# Side chains at the interface of a minibinder and a PIN domain

The binder covered a mixed surface on its target, a PIN domain-containing protein. Nonpolar and aromatic side chains clustered around a short loop, a helix offered proline, lysine and methionine, and further loops and the C-terminal tail supplied charged groups.

Target sequence: MNTVANLSEDLEQIKTIFFDTAPIIYYIEANPIFGHLAKEVMDKVQSGELIAFSSVITLTEVLPKPINMGKKDLADRFVKFLKNGKNFNLMEISVNIGEKAGRLRGKYPALRSMDAIQISAALNAKADIFLTNDNKLKQIKEIKVIVLKDYLKNE

The starting design was a helical minibinder of 92 residues that met this surface mainly through its second and third helices.

Starting sequence: SEFKEFFRAFRRLLRYVYRRYGDDFVRAILRYADEEAEYIENADDIEDFEYLLEYYEAAFYYLARRRAMRRARGTREYRRARRAYRRFYGRR

Predicted starting complex, target first:
């Protein structure tokens, strides 16, 4: 309440945003706790107010569950959204992104490989904000990190 | 795994609370969890899926403040779920 007014207000001055995997899943699956927060951000992407990025790491992470569960339609929705979403850009992982991820893991020893690659992709796109639900990623100083759970309201 | 033990206890708590007190968020979270249950129970690498771990951590924490859940605090279902929550998430 007193440190963050609301998500829309925190996004008013930025133009680009990188989506970590969790916000994408919450958006597509209409997650009962976080779906409305993820939708709030994605509505700004759909309107063109924000230009969004993510990477092929996200594609790798969204597919195992729907495929295992035999939910082909859900898997196809993830793929279609990530590849064709309006104002949404899915980045490949280049050699430069890989090198930067390795250097980040040296600087932040507890940083997982997939997180380091996602953050490095965000830095390569020069995104204003990295959107995640992993509170540990706030330690990263190279990019402003917004954590969805910080915007939950009490009942 | 300890996550799966928490997940089972949490689903039992959600069912108990919904049946006894009725709460729309509890119902929504229970339905979402029920749809994921087969995958979660059968996956050997479920703890590698950080988004699932983060979601259910937040779900338990967020729901603890709701009136329907507070009314359940003295029950076996709540105590089991809280103990399992602390066992898995308290070490992370």
């Amino acid at each position: 309440m007193n440190t963050v007014a609301n998500l829309s207000e925190d996004l008013e001055q930025i133009k680009t945003i990188f989506f970590d995997t969790a916000p994408i899943i919450y958006y597509i699956e209409a997650n009962p706790i976080f779906g409305h927060l993820a939708k709030e951000v994605m509505d700004k992407v759909q309107s063109g107010e924000l230009i969004a990025f993510s990477s092929v790491i996200t594609l790798t992470e969204v597919l195992p569950k729907p495929i295992n569960m035999g939910k082909k339609d859900l898997a196809d929705r993830f793929v279609k959204f990530l590849k064709n979403g309006k104002n949404f850009n899915l980045m490949e992982i280049s050699v430069n992104i890989g090198e930067k991820a390795g250097r980040l893991r040296g600087k932040y020893p507890a940083l997982r490989s997939m997180d380091a690659i996602q953050i490095s992709a965000a830095l390569n796109a020069k995104a204003d904000i990295f959107l995640t639900n992993d509170n540990k990623l706030k330690q990263i100083k190279e990019i402003k990190v917004i954590v969805l759970k910080d915007y939950l309201k009490n009942e | 795994s300890e996550f799966k033990e928490f997940f089972r206890a949490f689903r039992r708590l959600l069912r108990y609370v919904y049946r006894r007190y009725g709460d729309d968020f509890v119902r929504a979270i229970l339905r979402y969890a029920d749809e994921e249950a087969e995958y979660i129970e059968n996956a050997d690498d479920i703890e590698d899926f950080e988004y699932l771990l983060e979601y259910y951590e937040a779900a338990f924490y967020y729901l603890a403040r709701r009136r329907a859940m507070r009314r359940a605090r003295g029950t076996r279902e709540y105590r089991r779920a809280r103990r399992a929550y602390r066992r898995f998430y308290g070490r992370r």

Each round made one replacement in the current lead, the best design up to that point. All structures and outcomes were computed rather than measured, with changes in binding judged by how a structure prediction model rated each variant's interface.

## Aromatic side chains on helices 2 and 3

The first round, Y55->L in binder helix 3, ranked far worse than the starting design. The tyrosine had rested against target Y26, N31, I33 and F34. With leucine, the model could not place the binder reliably, so there were no new contacts to interpret. Leucine is nonpolar but shorter and lacks a flat ring, which suggested that this patch needed the broad surface of an aromatic side chain.

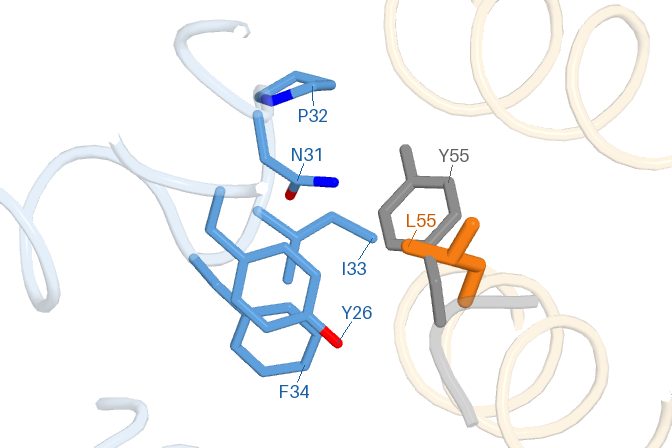
Binder Y55->L, with the old side chain in gray, the new one in orange, and target Y26, N31, P32, I33 and F34 in blue. The close-ups each come from a single predicted structure, whose polar contacts are dashed; the description keeps to bonds found in a majority of the models.

Y39->F, in binder helix 2, was favored by the calculation and became the current lead. Both rings lay against target K65, N68 and M69, so the hydroxyl was not needed to keep those contacts. Methionine and the hydrocarbon stem of lysine make good partners for a nonpolar ring, and phenylalanine may have avoided the cost of partly burying a polar group.

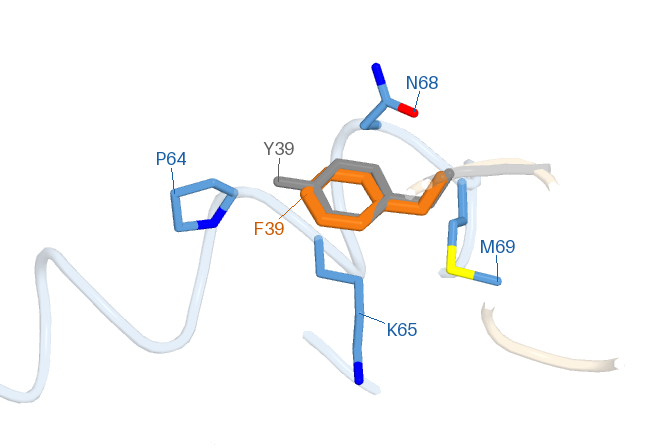
Binder Y39->F beside target P64, K65, N68 and M69.

In round three, Y62->L in binder helix 3 left the ranking about where it was and was not kept. The tyrosine had leaned on target L152, whereas leucine met target I33. Elsewhere, binder Y51 gained contact with target Y26, binder E54 lost its packing against target D134, and binder E50 approached that same acidic residue. These gains and losses may have roughly cancelled.

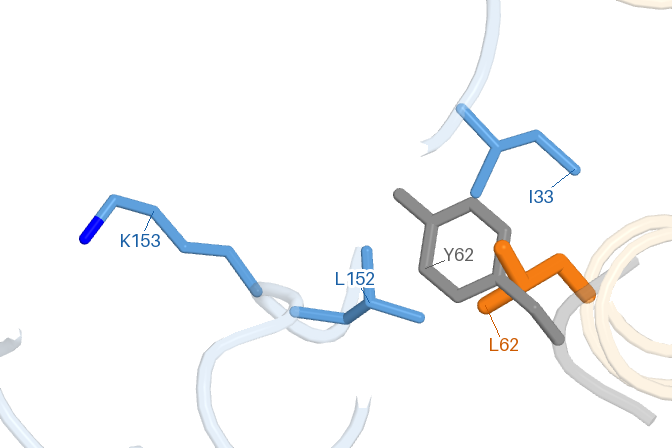
Binder Y62->L with target I33, L152 and K153.

The replacement F25->I, in binder helix 2, was neither favored nor disfavored, and the lead stood. Phenylalanine had touched target I33, while isoleucine found no lasting partner on the target. That particular ring contact apparently contributed little.

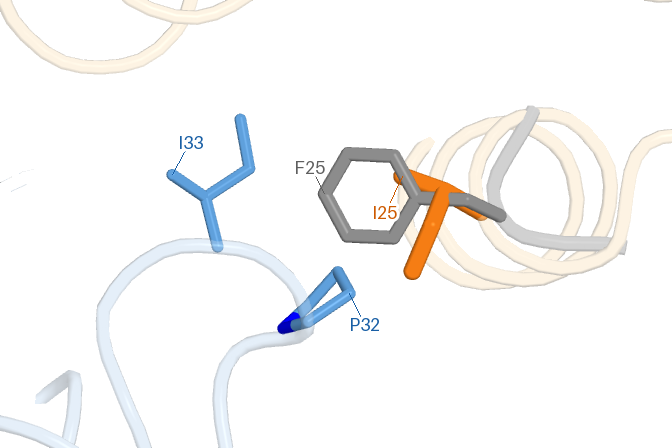
Binder F25->I near target P32 and I33.

## The later turns of helix 3

Round five tried R65->V in the binder, which ranked about level with the lead and was set aside. Arginine had formed a hydrogen bond with N154 in the target's tail, and valine only grazed target E155. A hydrogen bond near a chain end often competes with water, which may explain why this one could be given up.

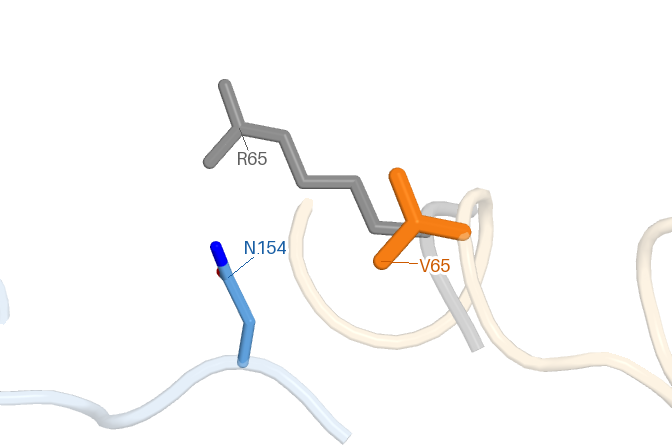
Binder R65->V next to target N154.

A59->M, in the same binder helix, was predicted to destabilize the complex greatly, so alanine stayed. The alanine had scarcely reached target I33, whereas methionine pressed against both I33 and F34. Other contacts shifted too: binder A58 met target K149, and binder I29 lost its contact with target P32. The longer side chain probably acted as a wedge where there was little room. Added nonpolar contact can come at the expense of the surrounding fit.

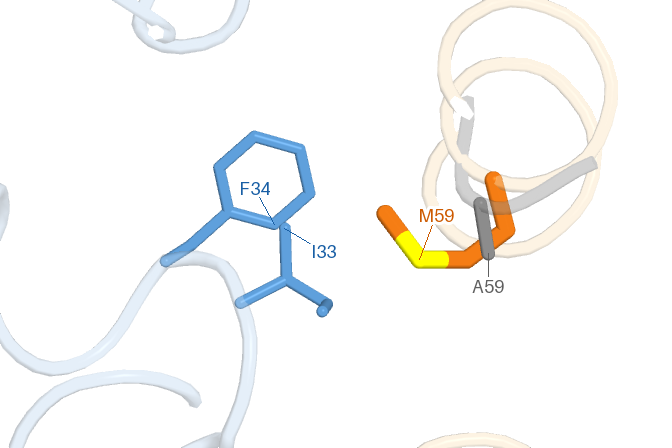
Binder A59->M with target I33 and F34.

## Facing the target's helices and short loop

With F39->Q in binder helix 2, round seven produced a variant far inferior by the score, and the lead kept F39. The ring had spanned target K65, N68 and M69, but glutamine held on to K65 alone. Since both tyrosine and phenylalanine had covered the whole patch, the likely requirement was a broad, largely nonpolar face, which a flexible amide could not supply.

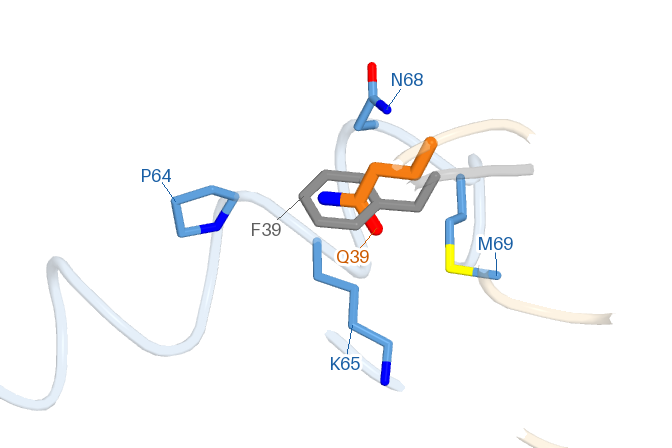
Binder F39->Q alongside target P64, K65, N68 and M69.

Y55->E, in binder helix 3, was disfavored by the calculation and was dropped. Glutamate still lay against target Y26 and made a hydrogen bond to target N31, but it gave up the tyrosine's contacts with target I33 and F34. Binder Y32 also lost its hydrogen bond and packing with N31. Together with the leucine result, this suggested that neither a polar contact nor a smaller nonpolar group could stand in for the ring.

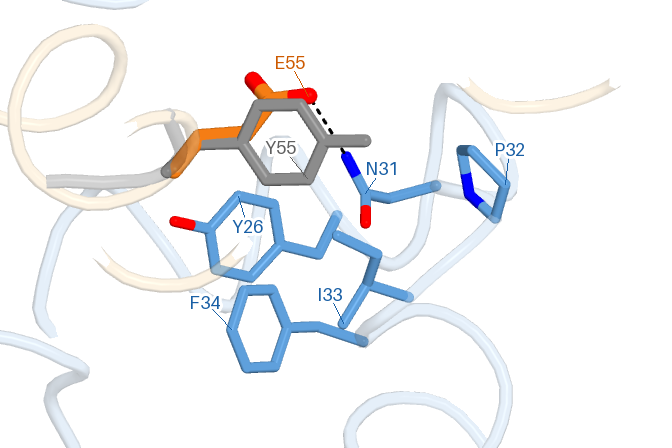
Binder Y55->E among target Y26, N31, P32, I33 and F34.

Round nine, I29->Y in binder helix 2, ranked worse and left the lead unchanged. Both side chains sat against target P32 and I33, so the partners alone did not explain the result. The larger ring may have fitted less comfortably against this loop. Binder R92 also came near target R112, a possible source of repulsion.

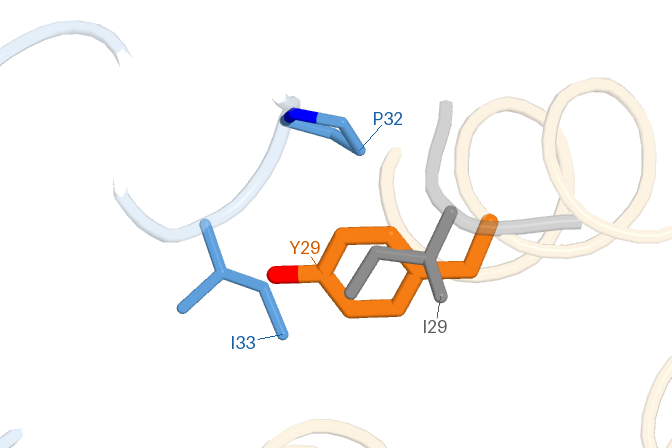
Binder I29->Y beside target P32 and I33.

## The polar rim

R65->I, in binder helix 3, made no appreciable difference to the ranking and was not carried forward. Isoleucine exchanged the arginine's hydrogen bond to target N154 for simple packing against the same residue. As with valine, the position seemed to manage without a positive charge.

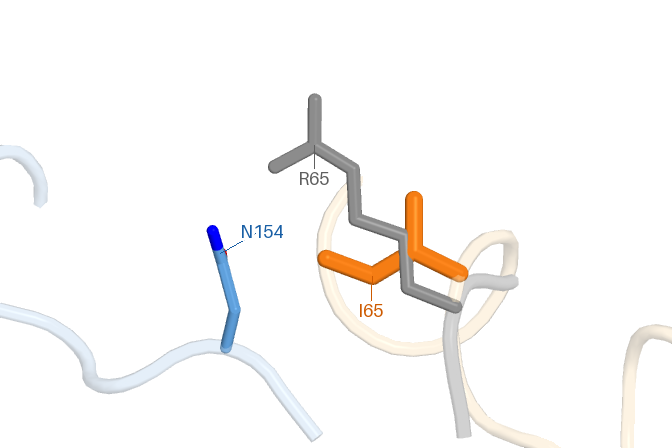
Binder R65->I near target N154.

The charge reversal E35->K, in binder helix 2, came out about even with the lead, which retained glutamate. The old side chain had only brushed target M69, and the new one brushed target M69 and K71. Such glancing contact probably left either charge mostly in water, with little influence on the interface.

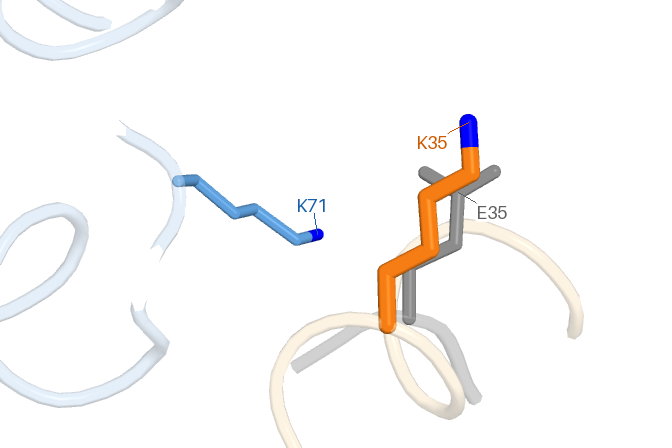
Binder E35->K with target K71.

In round twelve, R65->Q in binder helix 3 was predicted to stabilize the complex, and it joined F39 in the current lead. Glutamine made only light contact with target N154, where arginine had formed a hydrogen bond, so the local contacts did not account for the gain. Farther away, binder F25 picked up contact with target P32. Removing the charge was unlikely to be the whole reason, because valine and isoleucine had done that without benefit. A neutral but polar side chain may have suited this edge better.

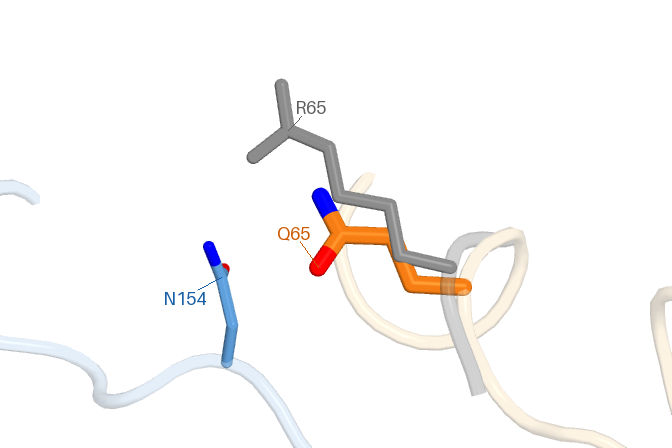
Binder R65->Q alongside target N154.

## Along helices 2 and 3

Y51->R, early in binder helix 3, was strongly disfavored by the calculation and was not retained. Tyrosine had rested on target A22 and I25. Arginine kept those partners, added target T21 and formed salt bridges with target E61 and D115, but it also came close to the positive charge of target R112. That repulsion, along with the cost of stripping water from a charged group beside nonpolar residues, may have outweighed the salt bridges.

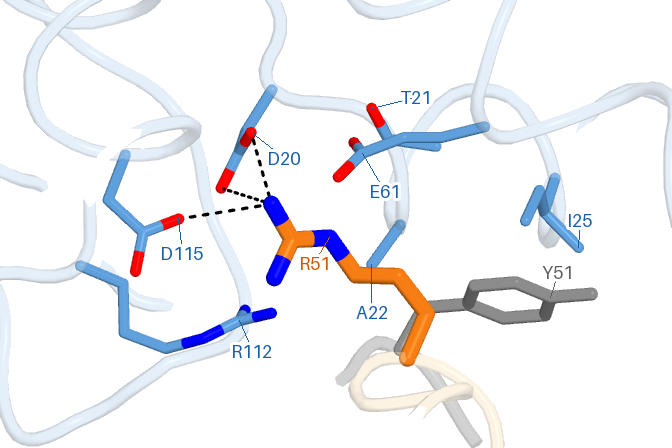
Binder Y51->R with target D20, T21, A22, I25, E61, R112 and D115.

I29->V, in binder helix 2, was superior by the score and was carried into the current lead. Valine is one carbon smaller than isoleucine, yet it maintained the contacts with target P32 and I33. The order at this position was therefore valine, then isoleucine, then tyrosine, consistent with a tight space in which a compact side chain let the helix settle against the loop.

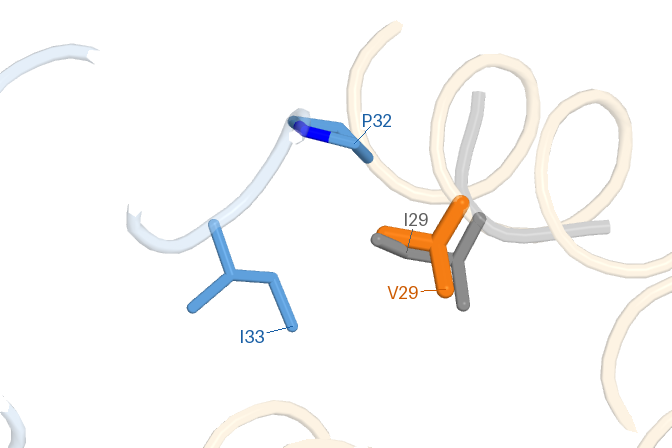
Binder I29->V next to target P32 and I33.

Y61->E, in binder helix 3, ranked better and became the current lead. Neither side chain made a persistent contact with the target, so direct contacts offered no explanation. Glutamate may have suited an exposed helical position or altered longer-range electrostatics.

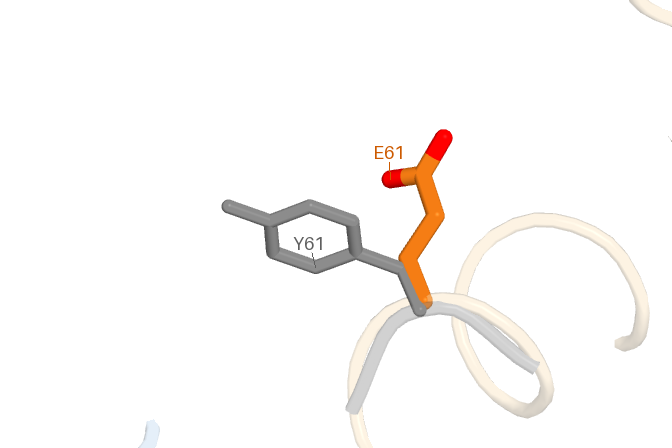
Binder Y61->E, with no target residue close enough to be drawn.

## What this target wants from a binder

The best design overall combined Y39->F, R65->Q, I29->V and Y61->E, and it ranked far better than the start.

Final sequence: SEFKEFFRAFRRLLRYVYRRYGDDFVRAVLRYADEEAEFIENADDIEDFEYLLEYYEAAFEYLAQRRAMRRARGTREYRRARRAYRRFYGRR

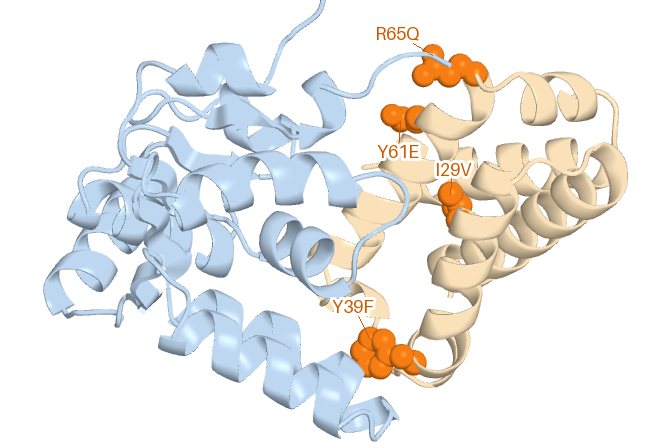
The whole final complex, with the target in pale blue, the binder in pale orange and the side chains that differ from the start as orange spheres.

The predictions favored an interface carried by aromatic binder residues: Y55 across target Y26, N31, I33 and F34, Y51 on target A22 and I25, and F39 along target K65, N68 and M69. Beside the target loop containing P32 and I33, they preferred small nonpolar side chains, with valine at binder position 29 and alanine at 59.

At the periphery, the calculation favored glutamate at binder position 61 and glutamine at 65, which formed a hydrogen bond with target N154 in the final model. Binder positions 25, 35 and 62 each tolerated the one alternative tried. The changes to avoid, by these predictions, were exchanging the main rings for the aliphatic, polar or charged residues tested, and adding bulk at binder positions 29 and 59. Extra packing or new salt bridges did not by themselves improve predicted binding.